Side-chain edits in a minibinder for a fungal BTB/POZ domain

The target is the BTB (BR-C, ttk and bab)/POZ (Pox virus and Zinc finger) domain from Ceratobasidium sp. AG-Ba.

Target sequence: MQSSSTPAPDAKASSSEDKSSSEFNADNEHKVHFYNDGNIVLNLQGRLFRVHKSVLSLHSRVFSDMFSLALPPSDAEDADEVQLHDDALKFARVLDALYKGM

Starting binder sequence: SLFFLAMALDRIIDRYGDGGDADEVIEAFMRQAPYFVGLSERVQDWFIEVFAKRFNLSDSNTNRLRSYIRSYVRRNR

The two are predicted to dock like this:
Amino acid sequence: MQSSSTPAPDAKASSSEDKSSSEFNADNEHKVHFYNDGNIVLNLQGRLFRVHKSVLSLHSRVFSDMFSLALPPSDAEDADEVQLHDDALKFARVLDALYKGM
Amino acid sequence: SLFFLAMALDRIIDRYGDGGDADEVIEAFMRQAPYFVGLSERVQDWFIEVFAKRFNLSDSNTNRLRSYIRSYVRRNR
């Protein structure tokens, strides 16, 4: 019986790739970038971020202008929800950089 | 995406300041049309109005800009 030793398989089987789900809770809120005191909600295809206009404004005059003006948006003045089609995990990395660079 | 659009528009503001020629700043804005794909018309208008106010664009020029962005987004879904 000469069957050679089998190659070692990498046992990556079923290590469920929870990385994306591990960053979001059961309500689809990002576990880090969903702040209780946030004042803008970004909805990326059902994945929610709640962040601070002041942080966005710190990094962009355009955001500063947008948030300073009474634009003709919806009447939902207390919580703006912005629908985006961006990839939620890539967007989380952008938010990581913005909040860390403070 | 929203953030990249804001940063691209910041670059236009840096390049032209307060006194750019309307046609030049409008063309520079129109070059950013790909970043509008995926934004609602409400969010598109938000950026357009901020830019129009910053550069004192006429209503005619603002409408031209809006129409271009709407058409681009419709063609490039």

All structures and binding effects described here are predicted by a model, and none should be taken as an experimental result.

The first variant carries D10V. In the starting design, Asp10 of the binder's first helix hydrogen-bonds to target Ser60 and to the backbone of Arg61 and Val62, and forms a salt bridge with Arg61. Predicted binding is greatly reduced, and the variant cannot be placed reliably on the target. Valine has no polar side-chain atoms, so it probably leaves the target's hydrogen-bond donors without a partner.

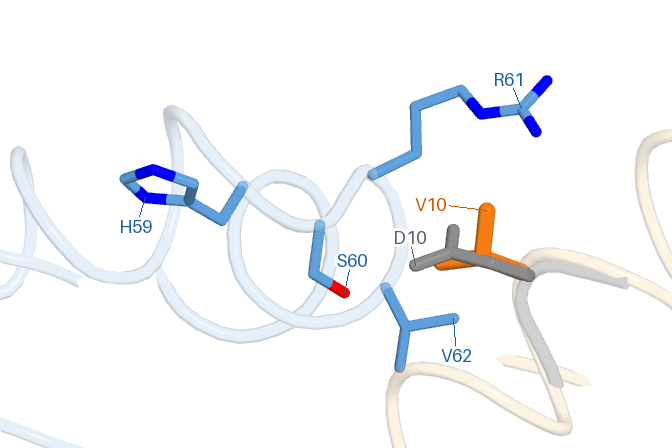
D10V laid onto the earlier design's pose, with the old side chain in gray, the new one in orange, and target Ser60, Arg61 and Val62 in blue. Throughout, dashed lines are the polar contacts of just the one model drawn; a bond that most other predictions lack is treated as absent in the text.

D10L replaces the same aspartate, with its bonds to target residues 60 to 62, by leucine. Predicted affinity falls sharply, again without a dependable binding position. Leucine resembles aspartate in shape, which suggests that shape alone cannot stand in for the carboxylate.

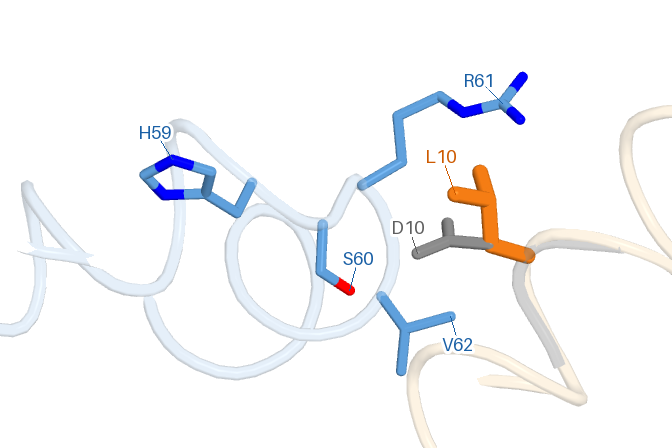
D10L laid onto the earlier design's pose beside target Ser60, Arg61 and Val62.

Another variant combines L9W with D10Y, changing both the polar Asp10 and its neighbor Leu9, which rests against target Val62. The pair is computed to be highly unfavorable, and the arrangement of the complex is uncertain. Losing the carboxylate could be enough to explain this, although two large rings may also crowd the site. Their effects cannot be separated.

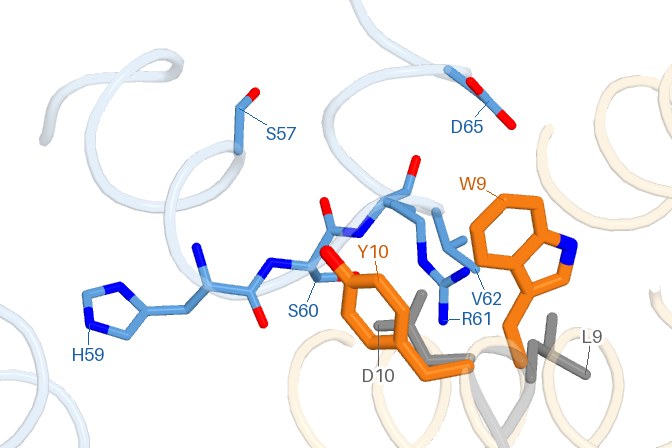
L9W and D10Y laid onto the earlier design's pose near target Ser60, Arg61, Val62 and Asp65.

W46I alters the binder's third helix, where Trp46 lies against target Met66, Phe67, Leu71 and Val82 and hydrogen-bonds to the Met66 backbone. Predicted binding is weaker, and the model is unsure where the variant sits. Isoleucine is hydrophobic too, but it probably cannot cover so broad a patch, and it lacks the indole NH that makes the hydrogen bond.

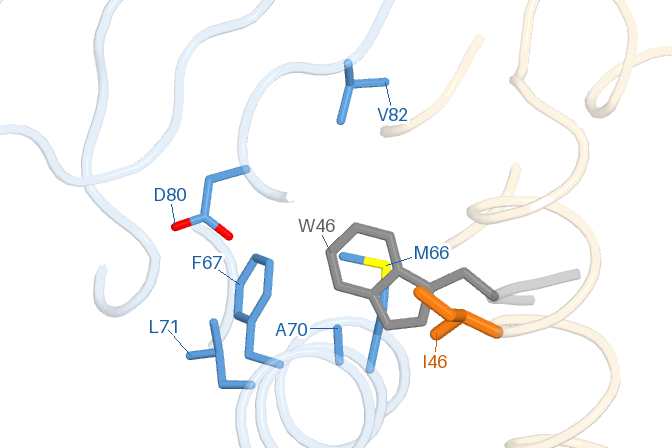
W46I with target Met66, Phe67, Leu71 and Val82.

D10S puts a small hydroxyl side chain in place of the carboxylate that engages target Ser60, Arg61 and Val62. This variant is inferior by the score, though less so than the earlier ones at this position, and its placement is also unreliable. Serine may preserve some hydrogen bonding, but it is shorter than aspartate and uncharged.

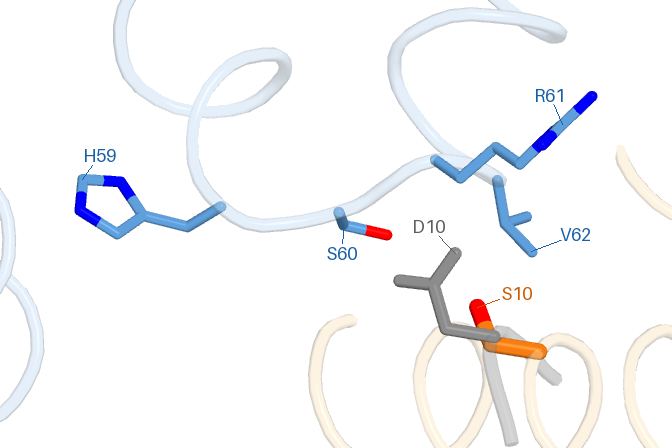
D10S with target Ser60, Arg61 and Val62.

One turn along the first helix, D14L replaces an aspartate that also forms a salt bridge with target Arg61. Predicted binding is essentially unchanged. Leu14 finds no lasting partner, and binder Asp10 loses its own salt bridge to Arg61 while gaining contact with Val62. These charge pairs therefore seem to contribute little, and the value of Asp10 more likely lies in its hydrogen bonds. The starting design remains the running best.

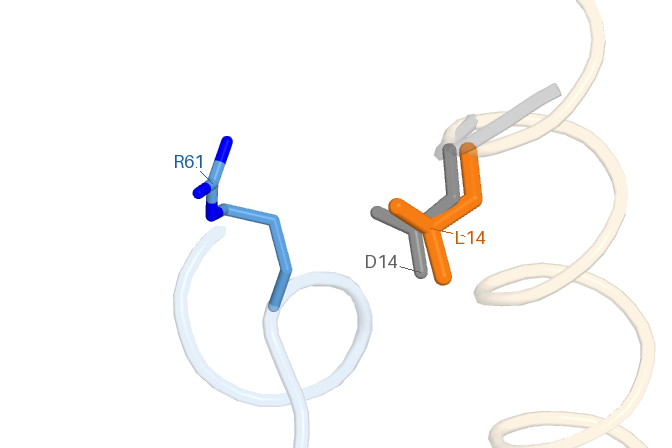
D14L with target Arg61.

Near the binder's amino terminus, L2N changes a leucine that nestles against target Phe63 and Leu84. Predicted affinity falls, and no trustworthy complex emerges. Asparagine is close to leucine in size, but burying its amide against hydrophobic side chains probably costs hydrogen bonds to water with little in return.

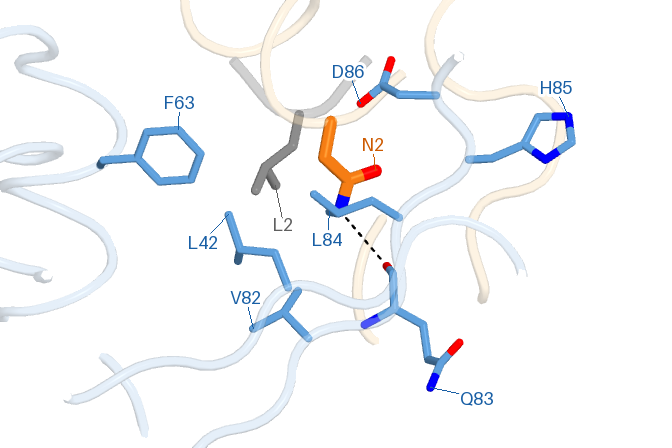
L2N with target Leu42, Phe63, Leu84 and Asp86.

A6L enlarges binder Ala6, whose methyl group meets target Val62 and Phe63. Predicted binding is much weaker, with no well-defined position for the binder. The helix probably approaches the target so closely here that a larger side chain forces the surfaces apart.

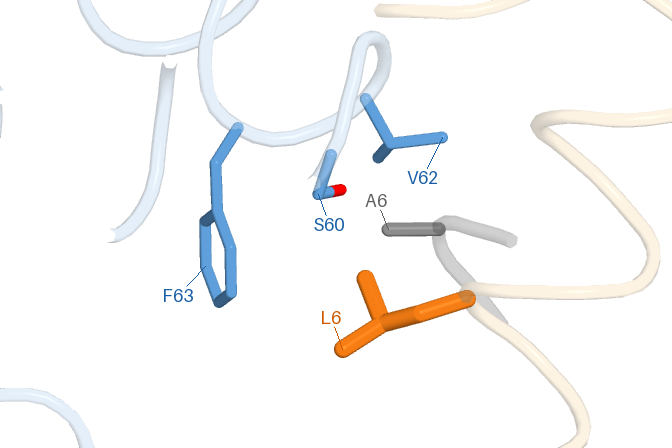
A6L with target Ser60, Val62 and Phe63.

E49S shortens a glutamate in the binder's third helix that has no persistent contact with the target. Predicted affinity stays about level. Ser49 likewise makes no steady contact, although binder Arg42 now touches target Pro72. The position seems to lie outside the working interface, and the edit is not kept.

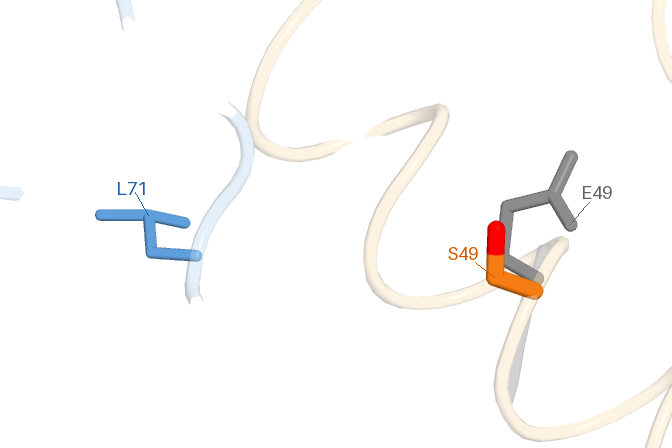
E49S with target Leu71.

S40T adds a methyl group to a serine in the loop before the binder's third helix, another residue without a regular partner on the target. Predicted binding is improved, and this variant becomes the running best. Thr40 lies against target Gln83, so the methyl plausibly extends the contact surface while the hydroxyl is preserved. Elsewhere, binder Ile13 meets target Arg61 and Asp10 loses its hydrogen bond to the Val62 backbone, so the difference may not be entirely local.

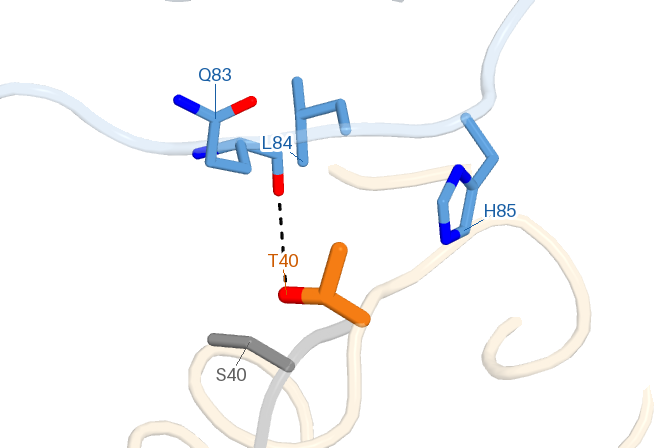
S40T with target Gln83, Leu84 and His85.

With Thr40 in place, L2A trims the leucine that contacts target Phe63 and Leu84. The edit is computed to be unfavorable. Ala2 only grazes Phe63, Leu84 and Asp86 of the target, and the hydrogen bonding of binder Asp10 shifts from Arg61 toward Val62. Taken with L2N, this suggests that position 2 needs both hydrophobic character and enough length to reach the target.

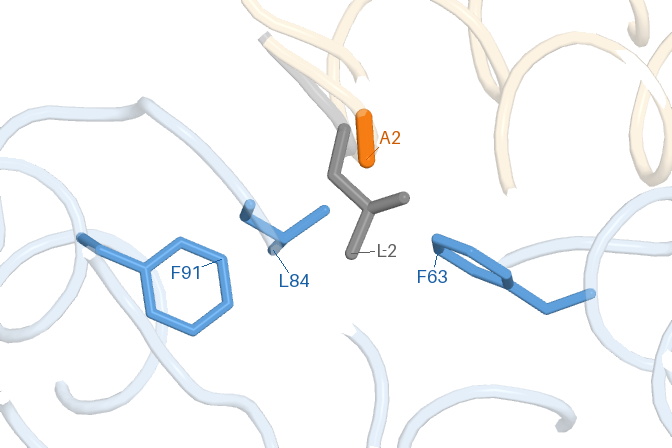
L2A with target Phe63, Leu84 and Phe91.

V43I lengthens a valine in the binder's third helix that only brushes target Val82 and Gln83. Predicted binding is reduced. Ile43 does make firmer contact with Val82, while binder Asp10 gives up its salt bridge and a hydrogen bond with Arg61 and regains its bond to the Val62 backbone. These changes offer no clear explanation, since that salt bridge also disappears in D14L without a penalty.

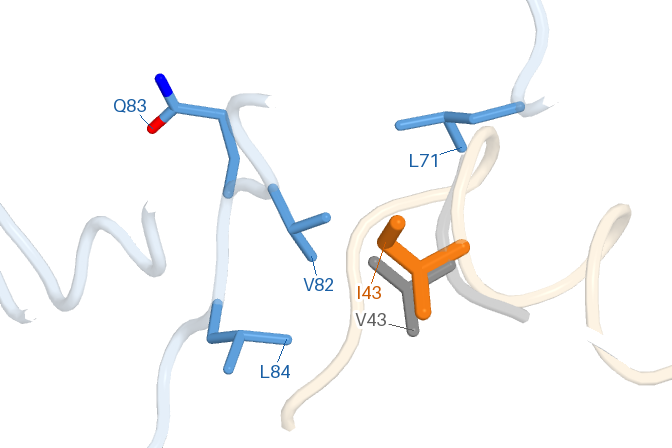
V43I with target Leu71, Val82 and Gln83.

Further along that helix, V50A shrinks a valine that sits against target Asp65, Met66 and Leu69. The variant is superior by the score and becomes the running best, now carrying S40T and V50A. Ala50 still touches Asp65 and Met66 but no longer reaches Leu69, so added contact does not account for the gain. Alanine favors a helix more than the beta-branched valine does, and it may also let the two surfaces settle together more easily.

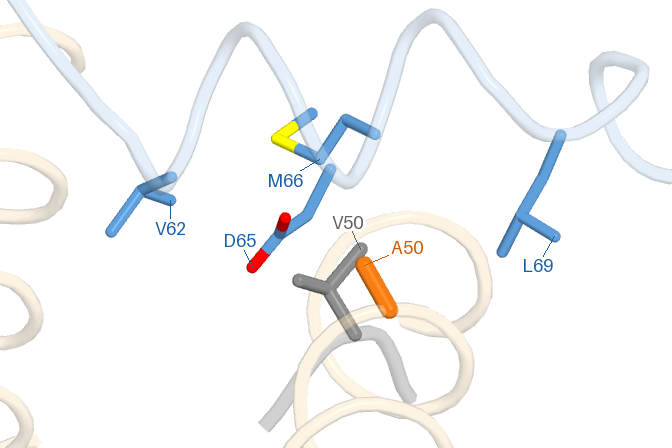
V50A with target Asp65, Met66 and Leu69.

A6W places tryptophan where binder Ala6 meets target Val62 and Phe63. Predicted affinity falls steeply. Trp6 hydrogen-bonds to target Ser60 and reaches Phe63, Val94 and Leu98, and binder Arg54 gains contact with Asp65. However, binder Phe3 loses its hold on target Leu56, Phe63 and Leu98. The indole appears to displace a ring that was already well seated. As with A6L, the likely problem is too much bulk at position 6.

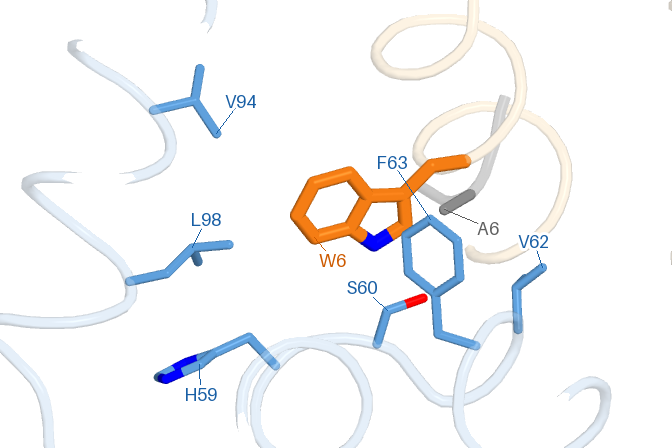
A6W with target Ser60, Phe63, Val94 and Leu98.

R42Q changes an arginine at the start of the binder's third helix. In the running best it stretches along a target loop, touching Leu71, Pro72, Ser74 and Ala79 and hydrogen-bonding to the backbone of Asp78. Predicted binding is weaker with glutamine, which keeps only the Pro72 contact. The shorter, neutral side chain probably cannot span the loop, and arginine's charge may also suit this acidic stretch of the target.

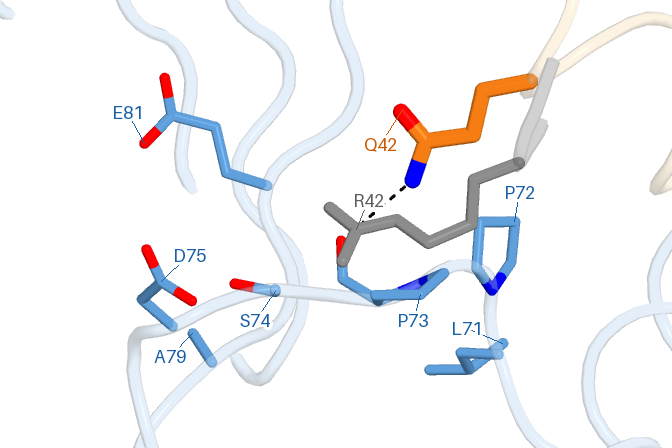
R42Q with target Leu71, Pro72, Ser74 and Ala79.

I13W introduces a large ring where binder Ile13 leans on target Arg61. There is no appreciable change in predicted binding. Trp13 contacts Arg61 and Val62 and hydrogen-bonds to Asp65, while binder Asp10 regains its bond to the Val62 backbone. Against this, Ala6 loses touch with Val62, Asp10 loses its salt bridge and a hydrogen bond with Arg61, and binder Arg54 comes close to the like-charged Arg61. Gains and losses may simply cancel, and Ile13 is retained.

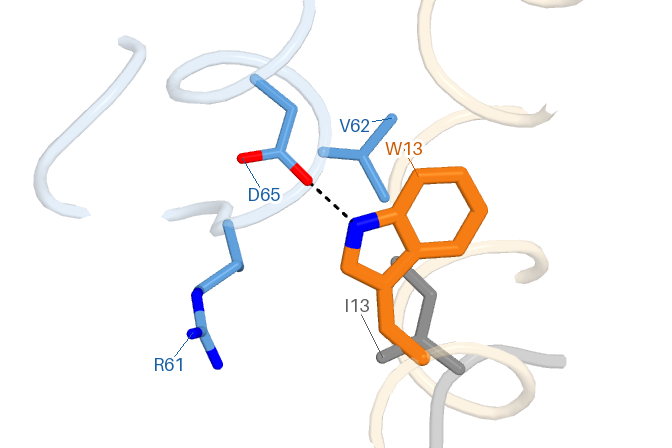
I13W with target Arg61, Val62 and Asp65.

M7F and D23E are made together, in the binder's first and second helices respectively. Neither Met7 nor Asp23 has a consistent contact with the target. Predicted affinity rises, and both edits join the running best. Phe7 rests against target Ser60, whereas Glu23 still has no steady partner on the target. Binder Asp10 gains a bond to the Val62 backbone and loses its salt bridge and one hydrogen bond with Arg61. The new ring contact is a plausible contributor, but glutamate could also help by stabilizing its helix, and neither edit is tested alone.

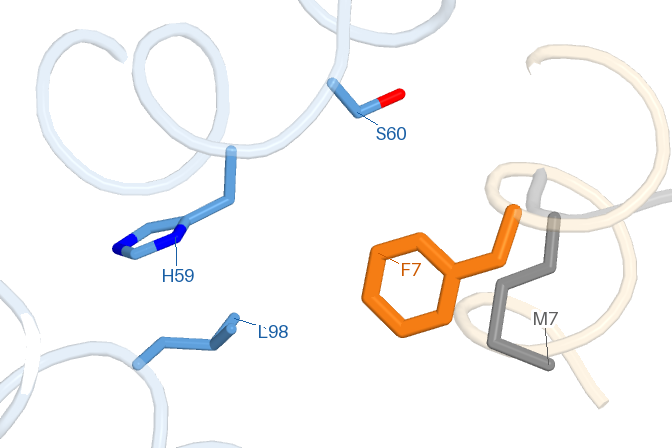
M7F with target His59, Ser60 and Leu98.

The best design overall carries M7F, D23E, S40T and V50A. Its predicted binding is much stronger than that of the starting design, and its interface is modelled with confidence.

Final binder sequence: SLFFLAFALDRIIDRYGDGGDAEEVIEAFMRQAPYFVGLTERVQDWFIEAFAKRFNLSDSNTNRLRSYIRSYVRRNR

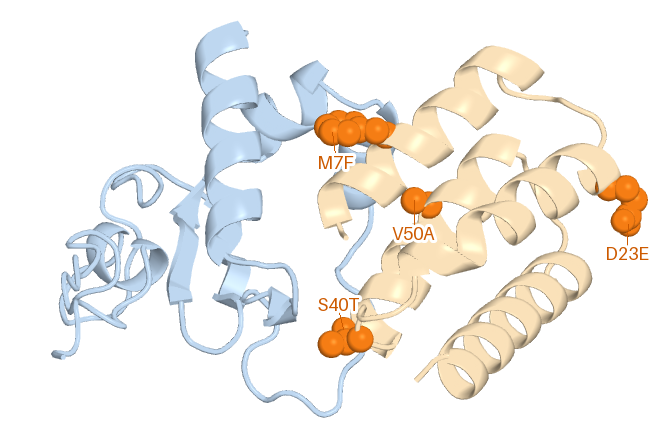
The whole final complex, with the target in pale blue, the binder in pale orange and the side chains that differ from the start as orange spheres.

Against this target, the predictions favor hydrophobic packing from two binder helices together with well-placed hydrogen bonds. On the first helix, they favor a full-sized nonpolar residue such as Leu2 against target Phe63 and Leu84, and a small one such as Ala6 over Val62 and Phe63. Keeping position 6 small appears to leave room for binder Phe3, itself never edited, to reach target Leu56, Phe63, Phe91, Val94, Leu95 and Leu98. Position 10 favors aspartate, apparently for its hydrogen bonds to Ser60 and the adjoining target backbone more than for its salt bridge.

On the third helix, the predictions favor the long Arg42 along the target loop from Leu71 to Ala79, and the broad Trp46 over Met66, Phe67, Leu71 and Val82. They prefer valine to isoleucine at position 43 and alanine to valine at position 50. At the margins, they favor Thr40 against target Gln83 and, with the evidence limited to its pairing with Glu23, Phe7 against Ser60. Binder positions 13, 14 and 49 tolerate the edits tried without a predicted gain.

The changes to avoid, by these predictions, are replacing Asp10, enlarging Ala6, making position 2 small or polar, and shortening Arg42 or Trp46. A new contact is worth judging by what happens to the rest of the interface, since it may come at the expense of packing that is already in place.